The most distinctive residue of this binding site is a proline. It lies in an exposed loop of the target, a methylated-DNA--protein-cysteine methyltransferase from Bacillota, one of the enzymes that repair alkylated DNA by moving the alkyl group onto a cysteine of their own. The binder is a small helical protein of 79 residues. What follows reports predicted structures and predicted effects on binding; nothing here was measured.

Target sequence: MFYRANYQSPLGKIVLLSDHQALYGVWFEQQRHFGANYNLDAASSSVPRILEQTQQWLDAYFAGQRPTSTKLVVKLMGTIFQRQVWTLIQQVPYGKCWSYQQLAVKLQQRYGHKTAPRAIGNAVGRNPLSVIIPCHRIVASNGNLTGYAGGLEKKRALLALEGWNQQLLQQDRIY

Starting binder sequence: MKKFDFELSERLEKILEEHGYSYEGELTIEIVFDLLIGLGKDKKEELEKAKSEEEKKKIKENYYKRRNALIKFYQKRNQ

The proline is the target's Pro10. In the starting model, the binder's Phe33 and Leu36, on helix 2, and Ile71, on helix 3, all rested against it. Around this center, binder Ile29 met target Leu11, binder Glu30 lay along target Gln166, and binder Ile37 covered target Ala63 and Gly64. Phe33 also reached target Leu161.

The polar side of the interface belonged to helix 3. Binder Tyr64 hydrogen-bonded to target Asp59. Binder Arg67 formed a salt bridge with the same aspartate, hydrogen-bonded to target Tyr7 and to the backbone of target Gln8, and lay against the Tyr7 ring.

Each design below was built from the best one so far, called the incumbent.

## Design 1: Tyr64Arg

This design carried a single mutation on binder helix 3, Tyr64Arg. What it did to predicted binding, relative to the starting design, was improve it, and it became the incumbent. Tyr64 had offered target Asp59 a hydrogen bond; Arg64 formed a salt bridge with it instead. The likely reason is charge: arginine is positive and aspartate negative, whereas tyrosine is normally neutral.

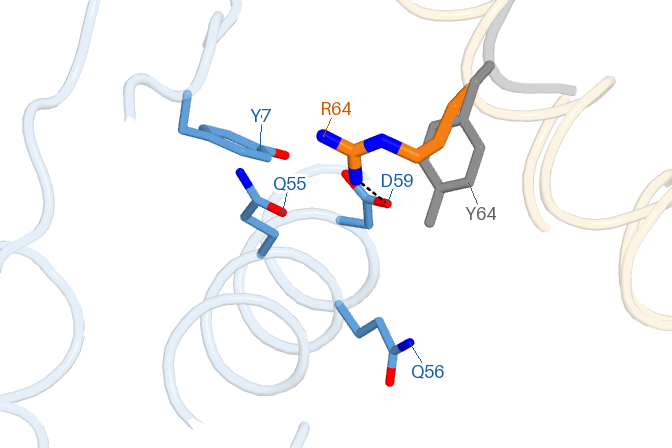
Close-up of Tyr64Arg, with the old side chain in gray, the new one in orange, and target residues Tyr7, Gln55, Gln56 and Asp59 in blue. Only one of the repeated predictions is pictured each time, with dashes for its possible hydrogen bonds; the text counts only contacts that most of the models share.

## Design 2: Glu30Gln with Arg64Tyr

Here Glu30Gln on helix 2 was combined with Arg64Tyr, which restored the original residue on helix 3. Our model suggested that the pair hindered recognition of the target, so the incumbent stayed. Gln30 kept the contact with target Gln166 that Glu30 had made. At position 64 the salt bridge to target Asp59 gave way to a tyrosine hydrogen bond and some packing. Losing the charge pair probably contributed, though the design did not separate the two mutations.

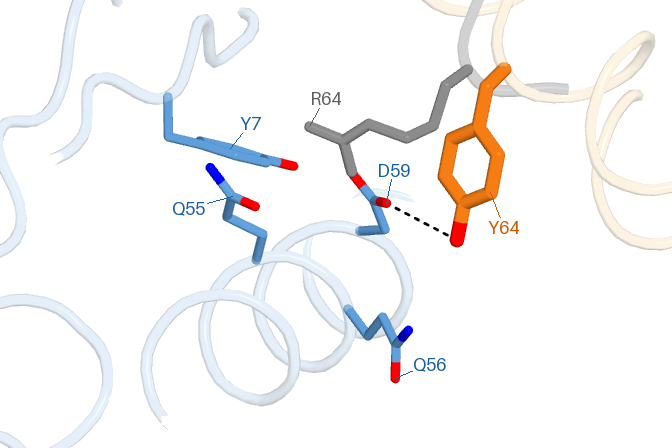
Close-up of Arg64Tyr beside target residues Tyr7, Gln55, Gln56 and Asp59.

## Design 3: Phe33Tyr with Lys41Asn

Both mutations fell on helix 2: Phe33Tyr in the nonpolar center and Lys41Asn, where the lysine had no steady target contact. Predicted binding after the change was far worse than that of the incumbent, which was retained. Tyr33 still met target Ala157 and Leu161 and gained a hydrogen bond to the backbone of Ala157, but it lost target Pro10. Asn41 only grazed target Gln65. Losing the proline contact may have mattered, but the pair left the blame undivided.

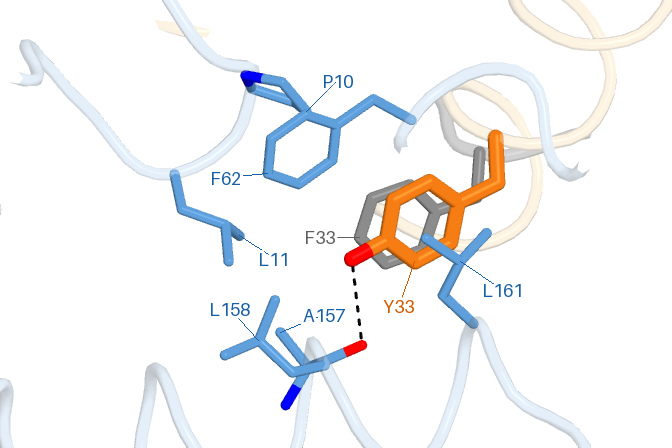
Close-up of Phe33Tyr with target residues Pro10, Leu11, Phe62, Ala157, Leu158 and Leu161.

## Design 4: Glu30Tyr with Leu36Gln

Substitution set: Glu30Tyr and Leu36Gln, both on helix 2. Predicted standing against the incumbent: it underperformed, and was not carried forward. Tyr30 gained contacts, meeting target Ala160 as well as Gln166 and hydrogen-bonding to target Gln170. Gln36 exchanged Leu36's packing against target Pro10 for a hydrogen bond to the backbone of target Phe62. A plausible cost was the loss of a nonpolar side chain at the proline, although Tyr30 could not be ruled out as the cause.

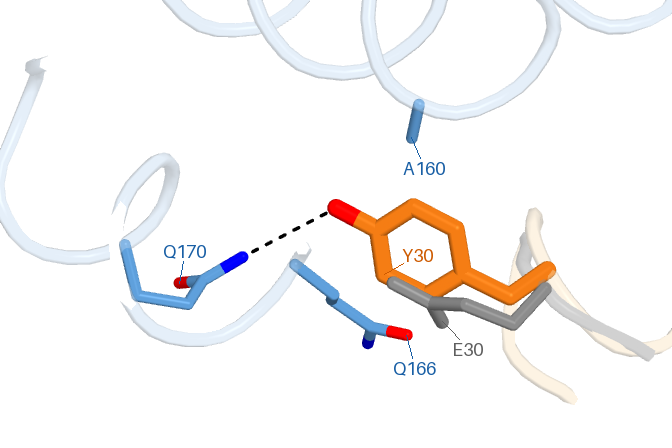
Close-up of Glu30Tyr with target residues Ala160, Gln166 and Gln170.

## Design 5: Gly40Asp with Arg64Glu

This design joined Gly40Asp, near the end of helix 2, to Arg64Glu on helix 3. What the pair did to predicted binding, relative to the incumbent, was reduce it, so the incumbent stood. Asp40 made more of its position than glycine had, packing against target Ala63 and hydrogen-bonding to target Gln65. Glu64, however, placed a negative charge close to the negative target Asp59. Repulsion there is the likeliest explanation, though Gly40Asp was never tested alone.

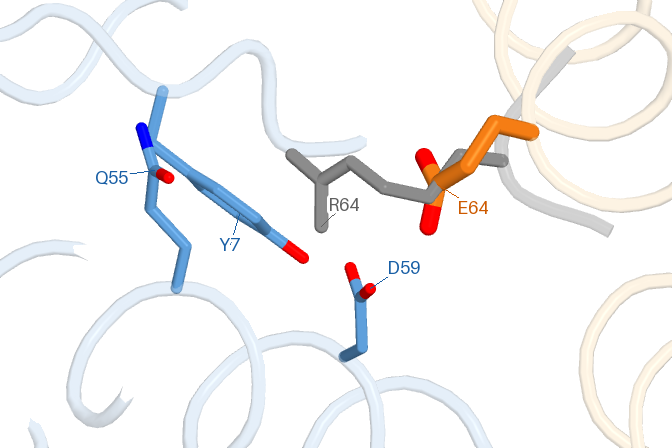
Close-up of Arg64Glu with target residues Tyr7, Gln55 and Asp59.

## Design 6: Glu30Gln with Gln75His

Glu30Gln returned, this time with Gln75His, late in helix 3. Our model suggested that the pair enhanced recognition of the target, and the design became the new incumbent. Gln30 rested on target Gln166 much as Glu30 had. The clearer change was at position 75, where glutamine had only brushed target Ser9 and Gly12, while His75 hydrogen-bonded to the backbone of target Pro10. That new bond may account for part of the gain, but the two mutations were not separated.

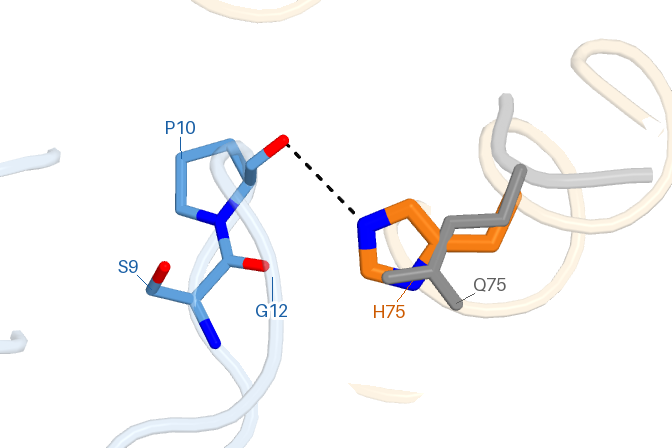
Close-up of Gln75His with target residues Ser9, Pro10 and Gly12.

## Design 7: Phe33Tyr

Phe33Tyr was now made alone, on the updated incumbent. Predicted binding was worse than that of the incumbent, so phenylalanine was kept. As before, Tyr33 gained a hydrogen bond to the backbone of target Ala157, held on to Ala157 and Leu161, and lost Pro10. With no second mutation to share the blame, the result counted against tyrosine itself. The added polar group seems not to have repaid the lost nonpolar contact with the proline.

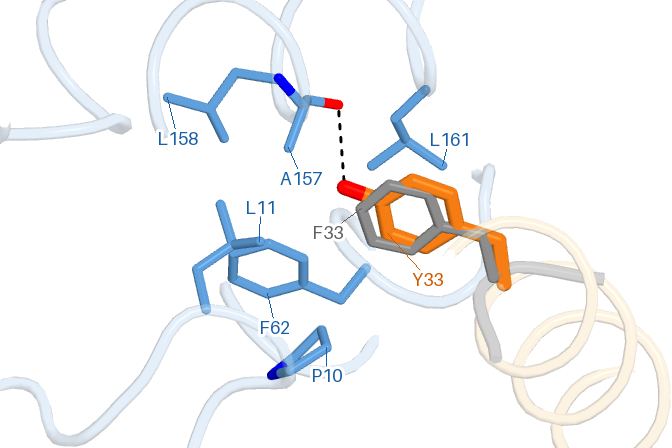
Close-up of the single mutation Phe33Tyr with target residues Pro10, Leu11, Phe62, Ala157, Leu158 and Leu161.

## Design 8: Ile37Met

The only mutation was Ile37Met, on helix 2. Predicted standing against the incumbent: it matched, with no clear difference, and the incumbent was left unchanged. Ile37 had covered target Ala63 and Gly64; Met37 kept Gly64 but not Ala63. Both side chains are nonpolar and of similar bulk, which may be why the exchange made so little difference.

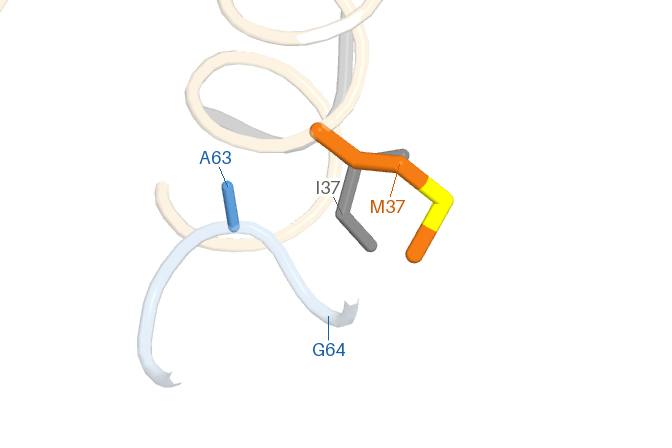
Close-up of Ile37Met with target residues Ala63 and Gly64.

## Design 9: Arg64Lys

Arg64Lys kept the positive charge on helix 3 but changed the group carrying it. What it did to predicted binding, relative to the incumbent, was reduce it, and Arg64 stayed. The arginine's salt bridge with target Asp59 disappeared, and Lys64 settled on no steady target contact. Positive charge alone was therefore not enough in the model. Arginine's larger, flatter charged group probably suited this spot better.

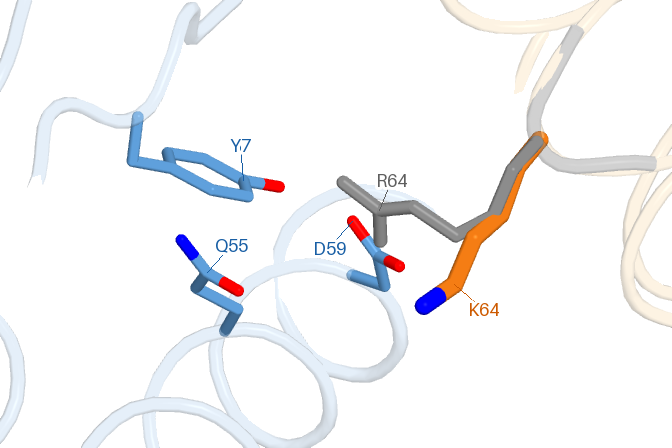
Close-up of Arg64Lys with target residues Tyr7, Gln55 and Asp59.

## Design 10: Ile37Asn with Arg67His

This design paired Ile37Asn on helix 2 with Arg67His on helix 3. Our model suggested that together they enhanced recognition of the target, and the design became the incumbent. Asn37 replaced nonpolar packing with a hydrogen bond to the backbone of target Ala63. His67 kept Arg67's hydrogen bonds to target Tyr7 and to the backbone of Gln8, but gave up the packing on Tyr7 and the salt bridge with Asp59.

Elsewhere, binder Val32 and Tyr74 came to rest on target Pro10, while Ile29 lost Leu11 and Phe33 lost Ala157. Because Arg64 still paired with Asp59, losing the second salt bridge may have cost little. The share owed to each mutation remained unknown.

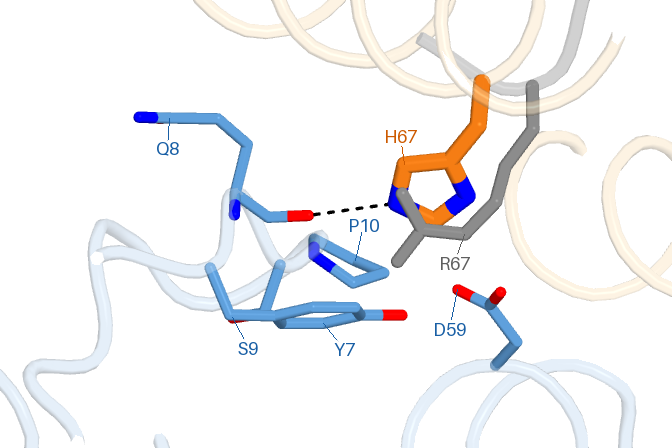
Close-up of Arg67His with target residues Tyr7, Gln8, Ser9, Pro10 and Asp59.

## Design 11: Arg64Thr with Tyr74Trp

Two helix 3 positions changed: Arg64Thr and Tyr74Trp. Predicted binding was far worse than that of the incumbent, which was retained. In the incumbent, Arg64 paired with target Asp59 and Tyr74 lay against target Pro10. The model did not settle on a dependable placement for the new complex, so its contacts cannot explain the drop. Threonine does lack the charge needed for a salt bridge, but that is only a partial clue.

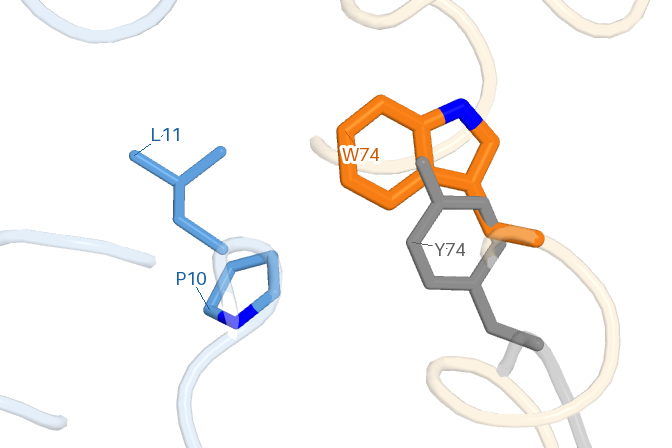
Close-up of Tyr74Trp with target residues Pro10 and Leu11.

## Design 12: Phe33Ala with His75Ser

Substitution set: Phe33Ala on helix 2 and His75Ser on helix 3. Predicted standing against the incumbent: it underperformed, and the incumbent held. Phe33 had met target Pro10 and Leu161; Ala33 reached only Ala63. His75, which by now packed against Pro10, became a serine that scarcely met it.

The surroundings shifted too. Ile29 picked up Leu161, and Gln30 bonded to the backbone of Ala160, but Leu36 lost Pro10 and His67 lost its bond to Tyr7. Asn37 traded the Ala63 backbone for Gln65. Both new side chains are smaller, so lost contact around the proline is a reasonable inference.

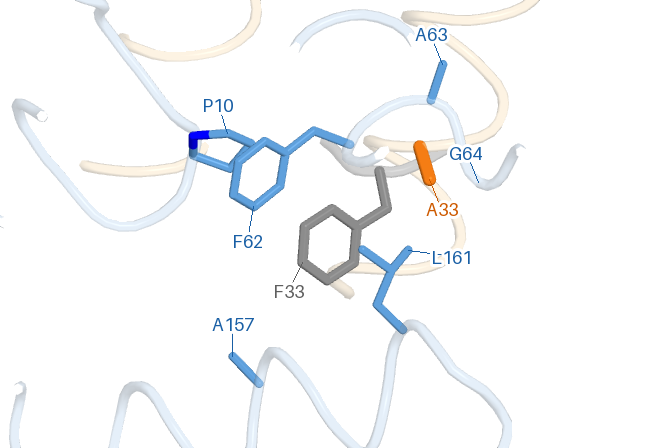
Close-up of Phe33Ala with target residues Pro10, Phe62, Ala63, Gly64, Ala157 and Leu161.

## Design 13: Ile29Thr with Asn68Glu

Ile29Thr, on helix 2, was combined with Asn68Glu, on helix 3. What the pair did to predicted binding, relative to the incumbent, was reduce it severely, and neither mutation was kept. Ile29 had been resting on target Pro10, and Asn68 had only skimmed target Gln8. The new complex had no trustworthy predicted arrangement, so the contacts offer no explanation.

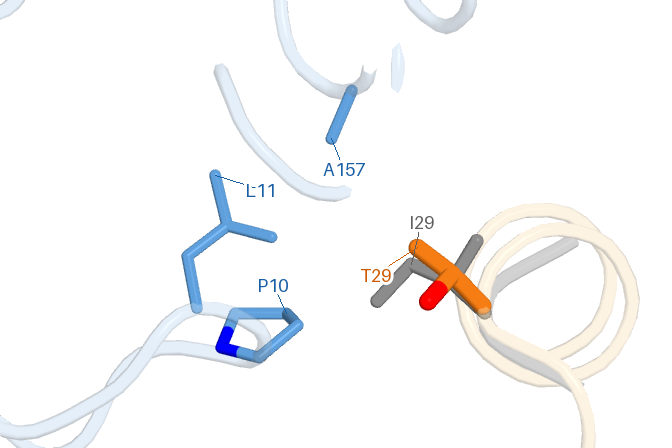
Close-up of Ile29Thr with target residues Pro10, Leu11 and Ala157.

## Design 14: Asn37Gln

A single mutation, Asn37Gln, lengthened one side chain on helix 2 while keeping its amide. Our model suggested that it strongly hindered recognition of the target, so Asn37 stayed. Gln37 packed against target Ala63 but lost the hydrogen bond to its backbone. Val32 also left Pro10, although Ile29 regained Leu11 and Phe33 regained Ala157. Glutamine's extra length probably placed the amide poorly for that bond.

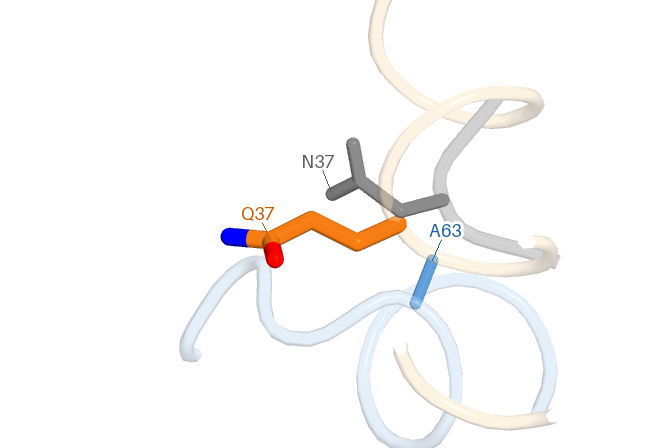
Close-up of Asn37Gln with target residue Ala63.

## Design 15: Leu36Ile with His67Val

Leu36Ile on helix 2 was joined to His67Val on helix 3. Predicted binding was far worse than that of the incumbent, which remained in place. Ile36 still touched target Pro10 but exchanged Phe62 for Ala63. Val67 made no steady contact, and the hydrogen bonds to target Tyr7 and the Gln8 backbone vanished. Val32 and Tyr74 also left Pro10, and Ile71 left Gln8, while Ile29 regained Leu11 and Phe33 regained Ala157. Valine's side chain cannot hydrogen-bond, a likely part of the loss, though Leu36Ile may have shared in it.

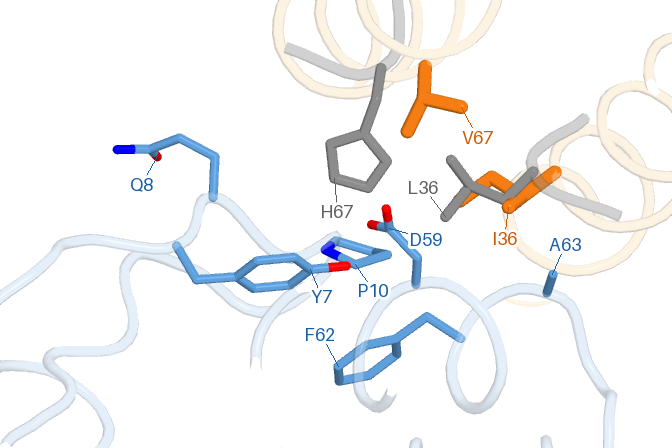
Close-up of Leu36Ile and His67Val with target residues Tyr7, Gln8, Pro10, Asp59, Phe62 and Ala63.

## Design 16: Tyr74Trp with His75Thr

Substitution set: Tyr74Trp and His75Thr, neighbors on helix 3. Predicted standing against the incumbent: it underperformed by a wide margin and was set aside. Trp74 still lay against target Pro10, as Tyr74 had, but Thr75 lost His75's contact with that proline. Val32 lost it too, while Phe33 gained Ala157 and Lys43 hydrogen-bonded to target Gln56. Thinner coverage of the proline may have contributed, but it does not clearly account for so large a drop.

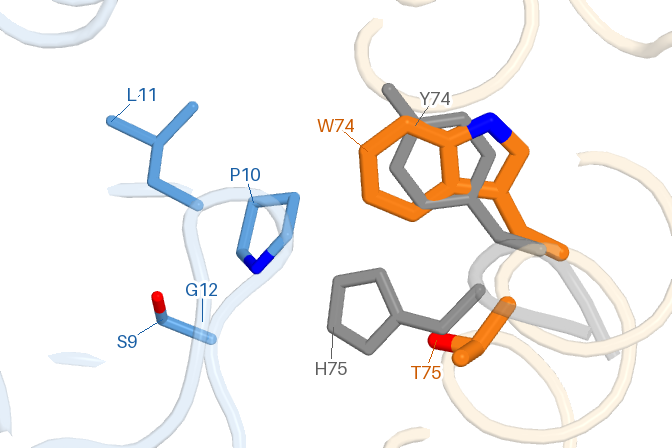
Close-up of Tyr74Trp and His75Thr with target residues Ser9, Pro10, Leu11 and Gly12.

## Design 17: Gln30Asn with Phe33Leu

Both mutations were on helix 2: Gln30Asn and Phe33Leu. What they did to predicted binding, relative to the incumbent, was reduce it greatly, so both original residues stayed. Gln30 had hydrogen-bonded to target Gln166; Asn30 only skimmed it. Leu33 kept target Leu161 but lost Pro10, and Ile29 lost Pro10 as well. Both replacements are smaller than what they replaced, which may explain the missing contacts, but their effects were not separated.

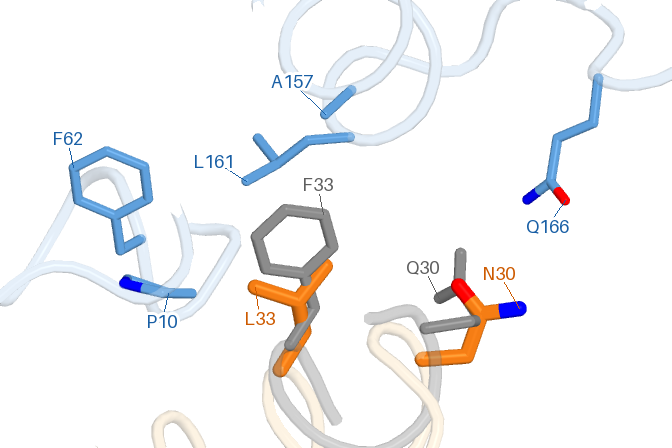
Close-up of Gln30Asn and Phe33Leu with target residues Pro10, Phe62, Ala157, Leu161 and Gln166.

## Design 18: Leu36Glu with His75Phe

The mutations were Leu36Glu on helix 2 and His75Phe on helix 3. Our model suggested that the pair strongly hindered recognition of the target, and the incumbent was kept. Leu36 had packed against target Pro10 and Phe62, and His75 against Pro10. No reliable placement emerged for the new complex, so contacts cannot explain the result. A charged glutamate is a poor match for such nonpolar surroundings, but the part played by Phe75 is unknown.

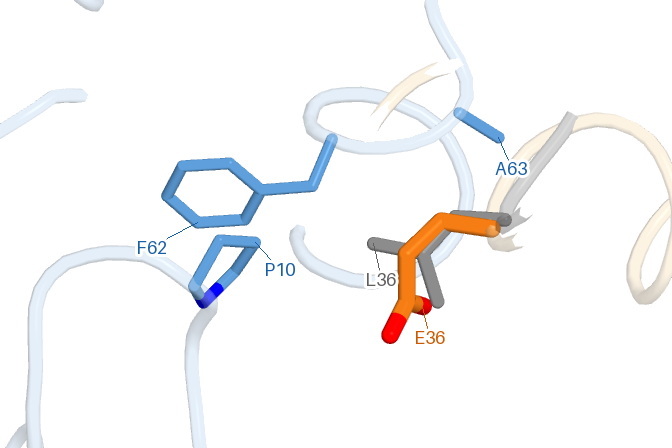
Close-up of Leu36Glu, laid onto the earlier design's pose, with target residues Pro10, Phe62 and Ala63.

## The best design and what the site wants

The overall best was the design that combined Glu30Gln, Ile37Asn, Tyr64Arg, Arg67His and Gln75His. It was predicted to bind far better than the starting design, with a confidently modelled interface.

Final binder sequence: MKKFDFELSERLEKILEEHGYSYEGELTIQIVFDLLNGLGKDKKEELEKAKSEEEKKKIKENYRKRHNALIKFYHKRNQ

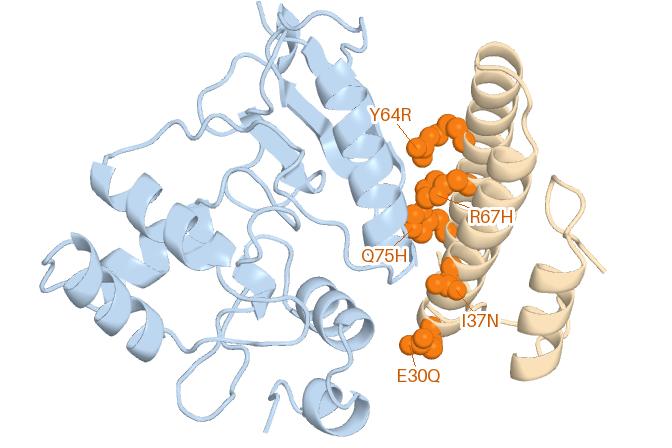
The whole final complex, with the target in pale blue, the binder in pale orange, and the side chains that differ from the start as orange spheres.

The predictions favor a binder that surrounds target Pro10 with nonpolar and aromatic side chains and places a few well-fitted polar groups around it. In the final model, Ile29, Val32, Phe33, Leu36, Ile71, Tyr74 and His75 all touched that proline.

Position 33 favored phenylalanine. Tyrosine was worse on its own, and alanine and leucine failed in pairs; every replacement lost Pro10. Leucine is the safer choice at 36, since designs with glutamine, isoleucine or glutamate there all fell behind, though always with a second mutation present.

Position 64 gave the clearest polar lesson. Arginine, facing target Asp59, was favored over tyrosine and lysine in single mutations. Glutamate and threonine also appeared in weaker designs, but with partners. A negative charge here is best avoided.

Position 37 tolerated isoleucine or methionine in an earlier background. Once asparagine was bonded to the Ala63 backbone, the longer glutamine was strongly disfavored. At 67, a side chain able to hydrogen-bond to Tyr7 and the Gln8 backbone looks valuable: histidine did so in the best design, while valine could not.

The remaining advice is more tentative. Glutamine at 30 and histidine at 75 arrived together in an improved design, and the alternatives tried later at each position came only in weaker pairs. Isoleucine at 29 and tyrosine at 74 are likewise sensible to keep, because their replacements were never tested alone. Extra contacts were no guarantee of a better prediction: Tyr30, Tyr33 and Asp40 each gained some in designs that fell behind.